Scientist: A tryptophan on a strand of the target sits beside a helix rich in leucine and basic residues. The protein is a DUF2493 domain-containing protein from a Nitrospiraceae bacterium, and our design is a 74-residue minibinder.

Target: MMWYLVSGSRDFPDESLVRETIRRVVQSTDTLLHGGARGVDTWCAEEAKQCGATVLHRPARWETYGRSAGMQRNTDMLKEVVEQADPYHVFLFWDGQSRGTAHMLLMVRKRKLPHTLILPE

Starting binder: NDEDEDEESEETEEAYELQDKVSDLLIKAVSSIFKAYKKIKRSGNDDHVRKLQAVLMEQFDAVIEALAGMLPDD

The predicted pose of the binder on its target:
């Protein structure tokens, strides 16, 4: 039983790469945690649901935290998976431009957490 | 006014401002590496191209590591 945290650029250009990556690794006994953004988050959630996995949605609280809401949500999701899951893995689909995915990448690298970074090609 | 800005709340905002700034620096710092990588990829697929791409990915990883080090521990 594995937990997957996914984060990705809203405008990530390769939908099929994202979906194929998730379909290849997610099993019905697994959990996928995502932030609910359009693009990568939505694609990953759809694929995990088709695999029969548990899908958990953690939206940003823009009205409570304003500009930092995205980073707060990213921090909270990372804390949740580190504290509650064993094992887990972080998938990052980054276009090199989005700040939310850049933020998540920096945190997982700082903490040396298990992850895969996927760039468009 | 029941909601006073306490020390923890103020420090949290400062921590997120730093993280946002470091995230922007990452995007800027890797922009040139991505441009070079795409250019080299269009040039072909011989051993020299593959070696140059590997060097660029090493530089990319080094930039991430350096900037991640600027973030506070937990």
């Amino acid at each position: 039983m594995m937990w997957y945290l996914v984060s990705g650029s809203r405008d990530f250009p390769d939908e099929s790469l994202v979906r194929e990556t998730i379909r290849r690794v997610v099993q019905s006994t697994d959990t996928l945690l995502h932030g609910g953004a359009r693009g990568v988050d939505t694609w990953c959630a759809e694929e995990a649901k088709q695999c029969g996995a548990t899908v958990l949605h953690r939206p940003a609280r823009w009205e409570t935290y304003g500009r930092s809401a995205g980073m707060q949500r990213n921090t909270d999701m990372l804390k949740e998976v580190v504290e509650q899951a064993d094992p887990y893995h972080v998938f990052l689909f980054w276009d090199g431009q989005s700040r939310g995915t850049a933020h998540m990448l920096l945190m997982v690298r700082k903490r040396k957490l298990p992850h895969t970074l996927i760039l468009p090609e | 006014n029941d909601e006073d800005e306490d020390e923890e709340s103020e420090e949290t905002e400062e921590a997120y401002e730093l993280q946002d700034k470091v995230s922007d620096l990452l995007i800027k710092a890797v922009s040139s590496i991505f441009k070079a990588y795409k250019k080299i990829k269009r040039s072909g697929n011989d051993d020299h191209v593959r070696k140059l791409q590997a060097v660029l990915m090493e530089q990319f990883d080094a930039v991430i590591e350096a900037l991640a080090g600027m973030l506070p521990d937990d």

Colleague: That is the target's Trp94, and both binder helices reach it. All structures and binding effects here are computed, with no experimental measurements behind them.

Scientist: What does the first step, D2R, do?

Colleague: Predicted binding is about unchanged. Neither Asp nor Arg in this binder loop makes lasting contact with the target, so the start remains the current lead.

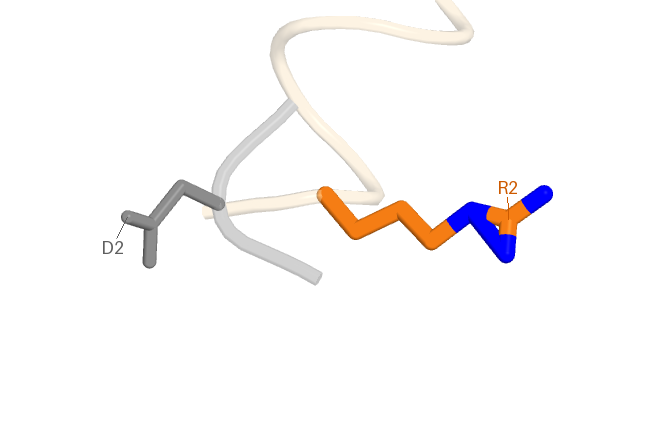
D2R, with the old binder overlaid on the new pose and no target residue near enough to draw; close-ups show old side chains gray, new ones orange and target residues blue. Dashes in these pictures mark polar contacts in a single prediction; the description keeps to bonds found in a majority of the models.

Scientist: And L26I, in the first helix?

Colleague: It is expected to reduce affinity sharply. Leu26 nestles against the target's Trp94, Ala102 and Leu106, while the variant has no reliable placement. Isoleucine branches closer to the backbone, which may fit this spot poorly.

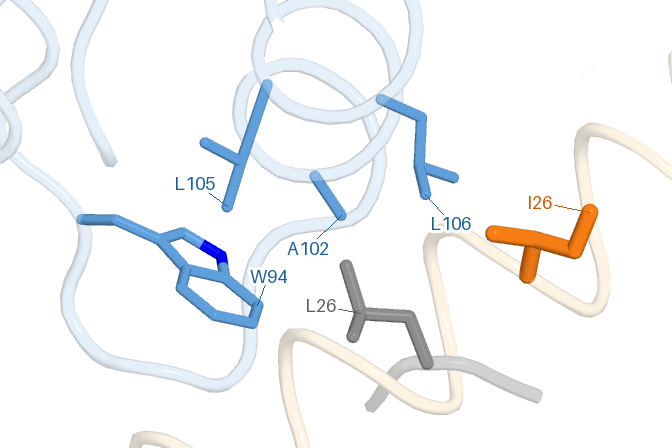
L26I overlaid on the earlier pose, with target Trp94, Ala102, Leu105 and Leu106.

Scientist: How about L67Y, in the second helix?

Colleague: It comes out level in the prediction. Either side chain only grazes the target's Leu106, so the ring adds little directly. We keep leucine.

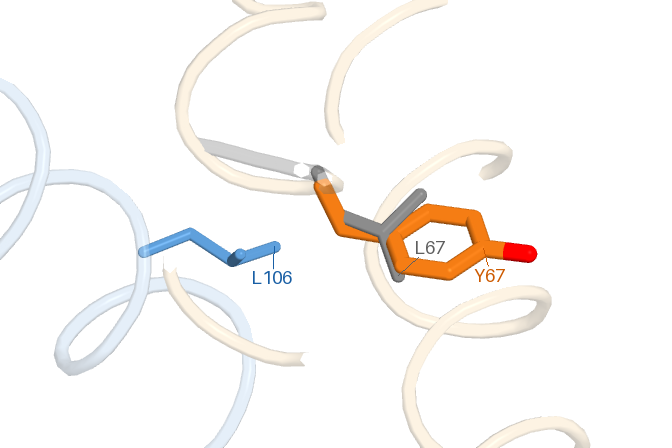
L67Y beside target Leu106.

Scientist: What if Y16W, D61L and A68F come together?

Colleague: That is expected to be a much weaker binder. In the current lead, Tyr16 lies against the target's Ser68, Met71 and Gln72, hydrogen bonding to the last. Asp61 pairs with target Arg109, and Ala68 tucks against Leu106, Arg109 and Lys110. The variant cannot be placed with confidence, and this step cannot tell us which mutation is responsible.

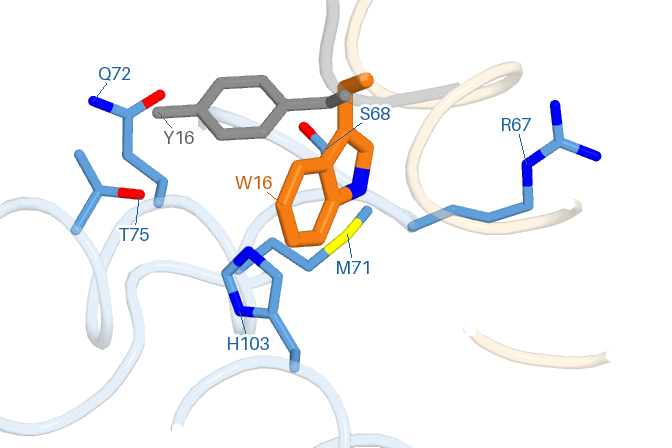
Y16W overlaid on the earlier pose, with target residues including Ser68, Met71 and Gln72.

Scientist: Then S23M, A68Y and P72W?

Colleague: They come out far behind in the prediction. Met23 presses on the target's Arg99, Ala102, His103 and Leu106, which serine only brushed, and Trp72 reaches Leu106. But Tyr68 keeps only Lys110, the binder shifts, and its Leu26 leaves Trp94. The added bulk may push the helices out of position.

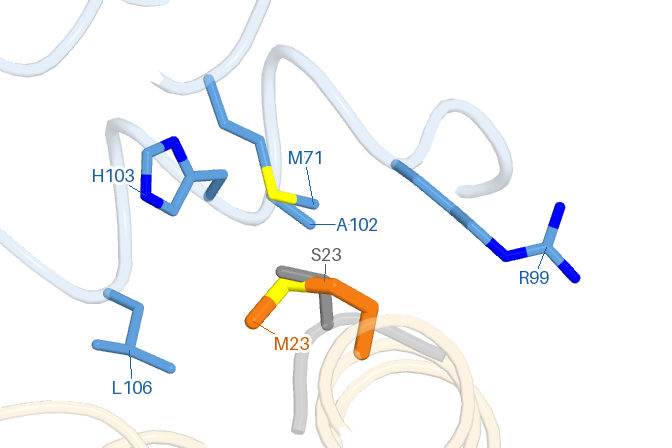
S23M with target Met71, Arg99, Ala102, His103 and Leu106.

Scientist: What about E13V, Y16L and L67M?

Colleague: Little change in affinity is expected, so the current lead stands. Leu16 still meets the target's Met71 and Gln72, without tyrosine's hydrogen bond or its contact with Ser68. Val13 loses a faint contact, and Met67 stays marginal. That hydrogen bond seems dispensable, at least in this combination.

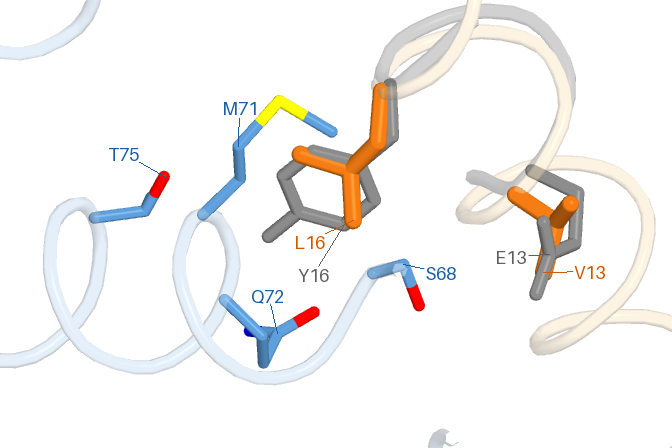
Y16L and E13V with target Ser68, Met71, Gln72 and Thr75.

Scientist: How does F34L fare?

Colleague: It comes out ahead in the prediction and becomes the current lead. Phe34 rested on the target's Trp94, Gly96 and Leu119, whereas leucine just skims the last two. The contacts don't explain the gain.

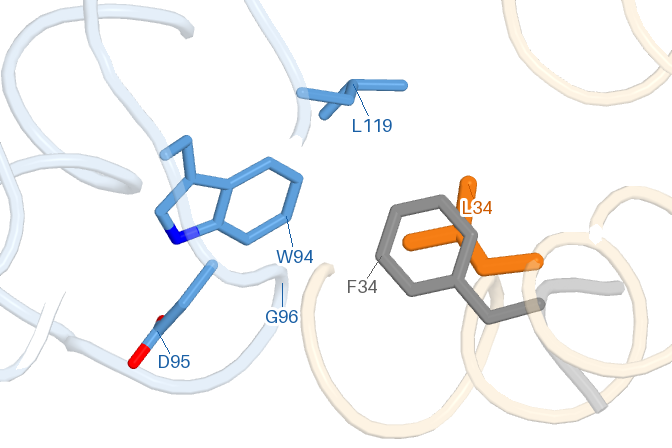
F34L with target Trp94, Asp95, Gly96 and Leu119.

Scientist: On that design, what does L26F do?

Colleague: It is expected to hurt badly. Phenylalanine holds none of leucine's contacts with the target's Trp94, Ala102 and Leu106. Taken with L26I, this suggests that shape matters here as well as hydrophobicity.

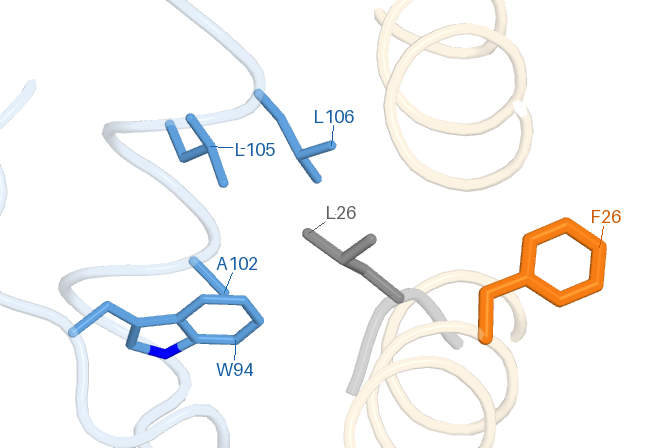
L26F with target Trp94, Ala102, Leu105 and Leu106.

Scientist: And A68F alone?

Colleague: A large drop in affinity is expected. Alanine sits against the target's Leu106 and Lys110, but phenylalanine leaves the binding arrangement uncertain. There is probably no room for a ring, which could also account for the earlier setbacks involving Phe68 and Tyr68.

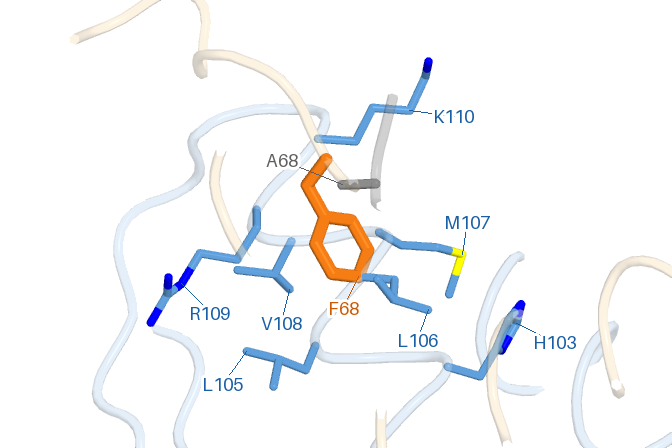
A68F overlaid on the earlier pose, with target residues including Leu106, Arg109 and Lys110.

Scientist: What happens with D73N, in the binder's tail?

Colleague: It is expected neither to help nor to hurt. A salt bridge to the target's Lys110 becomes a hydrogen bond, so a neutral polar partner appears sufficient. Asp73 stays.

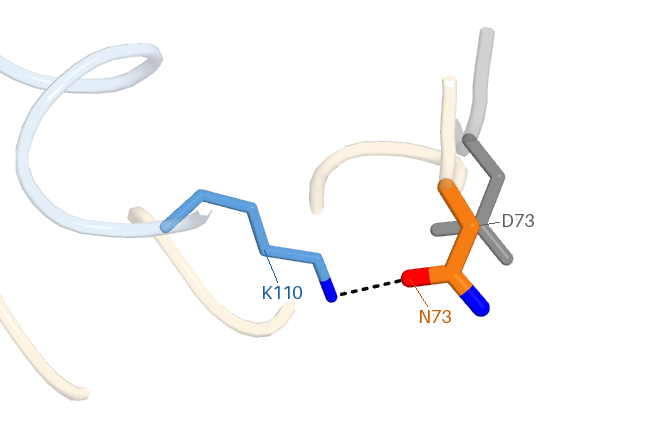
D73N beside target Lys110.

Scientist: Suppose we combine N1H, L34E and A68L.

Colleague: The prediction puts that well behind. Position 1 stays out of contact, and Glu34 loses leucine's light touch on the target's Gly96 and Leu119. Leu68 meets Leu106, Arg109 and Lys110, but the binder moves, and its Leu71 leaves the target's Leu106 and Met107. Crowding at 68 is plausible, though the new charge at 34 may contribute.

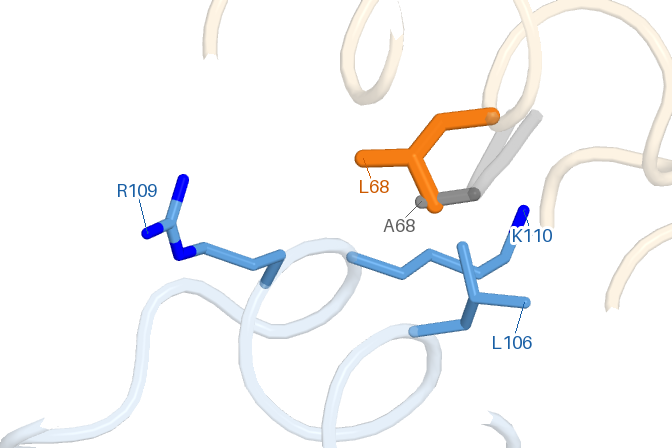
A68L with target Leu106, Arg109 and Lys110.

Scientist: Does E3K matter?

Colleague: Expected affinity hardly moves. Neither side chain engages the target from this binder loop, and we keep glutamate.

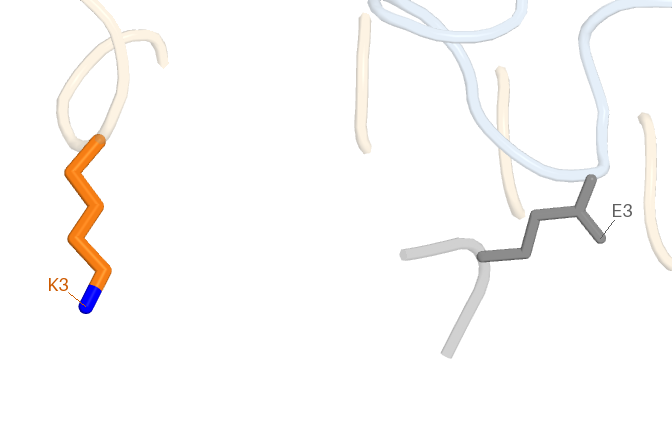
E3K, with the old binder overlaid on the new pose and no target residue near enough to draw.

Scientist: And the opposite charge swap, K38E?

Colleague: It roughly ties in the prediction and is not kept. Lysine brushes the target's Glu121, while glutamate brushes that and Pro120. These contacts are probably too slight for charge to count.

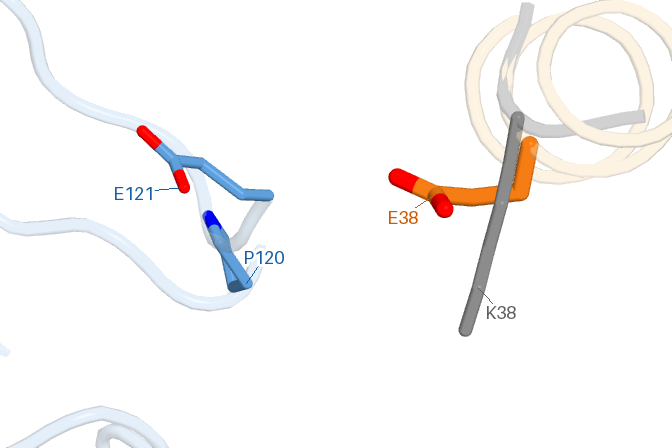
K38E with target Pro120 and Glu121.

Scientist: What about N1S, I27P and L71Q?

Colleague: That is expected to bind about as well, leaving the current lead in place. Pro27 keeps the target's Gln97 and trades Arg99 and Ala102 for Trp94. Gln71 loses Met107 but still touches Leu106, hydrogen bonds to its backbone, and preserves the binder's backbone bond to Lys110. Ser1 makes no contact. Proline usually strains a helix, so I would be wary of generalizing.

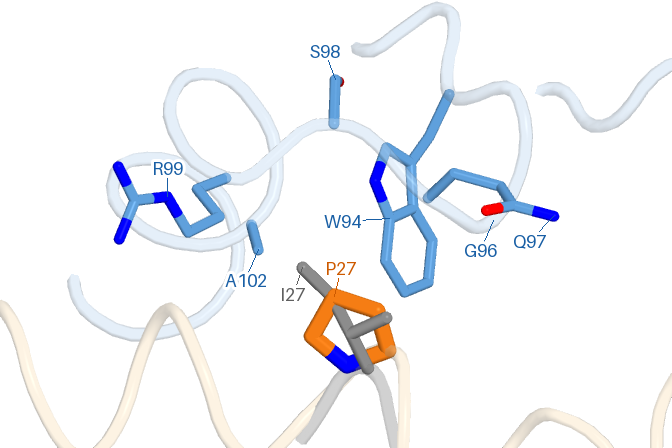
I27P with target residues including Trp94, Gln97, Arg99 and Ala102.

Scientist: How does D74E turn out?

Colleague: Predicted binding stays much the same, although glutamate loses aspartate's salt bridge to the target's Arg111. A pair at the very tip of the binder may contribute little. Asp74 remains.

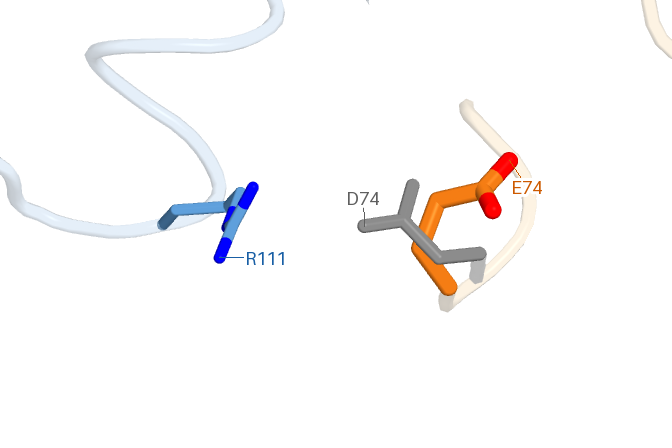
D74E beside target Arg111.

Scientist: And E8L, D61W and L71M together?

Colleague: They are expected to enhance affinity, and all are carried forward. Trp61 replaces a salt bridge to the target's Arg109 with packing against Arg109 and Leu117, while binder Glu65 pairs with that arginine. Met71 keeps the target's Leu106 and Met107 and now also lies along Lys110, to which binder Gly69 gains a backbone hydrogen bond. Leu8 loses glutamate's faint contacts. Covering the nonpolar stems of those basic side chains may help, but no single mutation can take the credit.

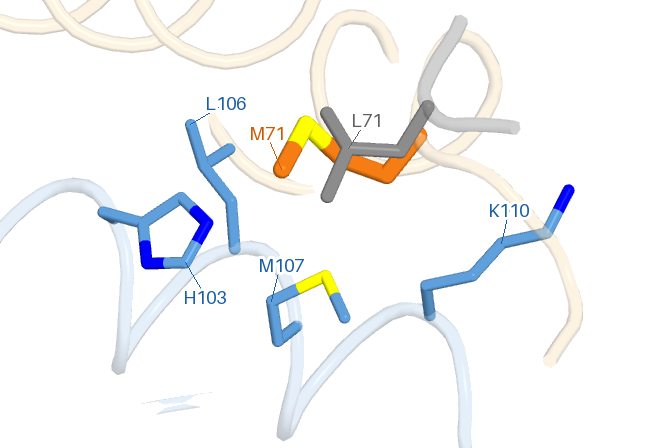
L71M with target His103, Leu106, Met107 and Lys110.

Scientist: Which design is best overall?

Colleague: That last one, carrying E8L, F34L, D61W and L71M. It has a confidently modelled interface and is expected to be a stronger binder than the start.

Final binder: NDEDEDELSEETEEAYELQDKVSDLLIKAVSSILKAYKKIKRSGNDDHVRKLQAVLMEQFWAVIEALAGMMPDD

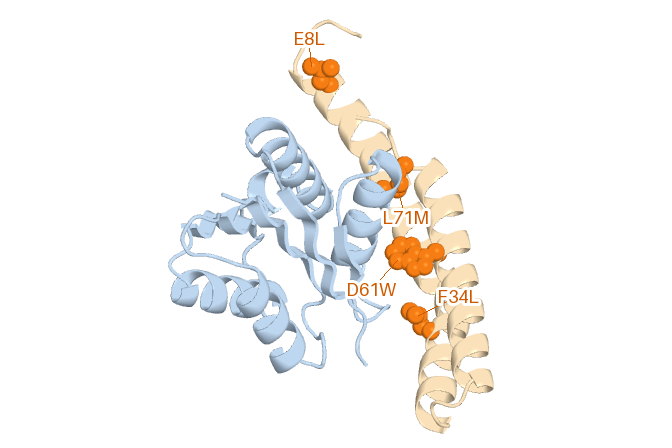
The final complex, with the target pale blue, the binder pale orange and side chains that differ from the start as orange spheres.

Scientist: So what does this target want from a binder?

Colleague: The predictions favor a close hydrophobic fit around its Trp94, Ala102, Leu105 and Leu106, supplied by binder Leu26, Val30, Phe60 and Ile64. Of those, only Leu26 was varied, and it tolerates neither isoleucine nor phenylalanine. Keep binder position 68 as small as alanine, since every design with something larger there falls far behind. Leucine is preferred to phenylalanine at 34, and Trp61 with Met71 is favored as part of a combination.

Around that core, binder Asp20 and Asp24 pair with the target's Arg99, Glu65 with Arg109, and Gln19 with His103, though none was varied. Binder positions 16, 27 and 67 appear more forgiving, and the substitutions near either terminus make little predicted difference on their own. Above all, avoid adding bulk where the helices already sit close to the target.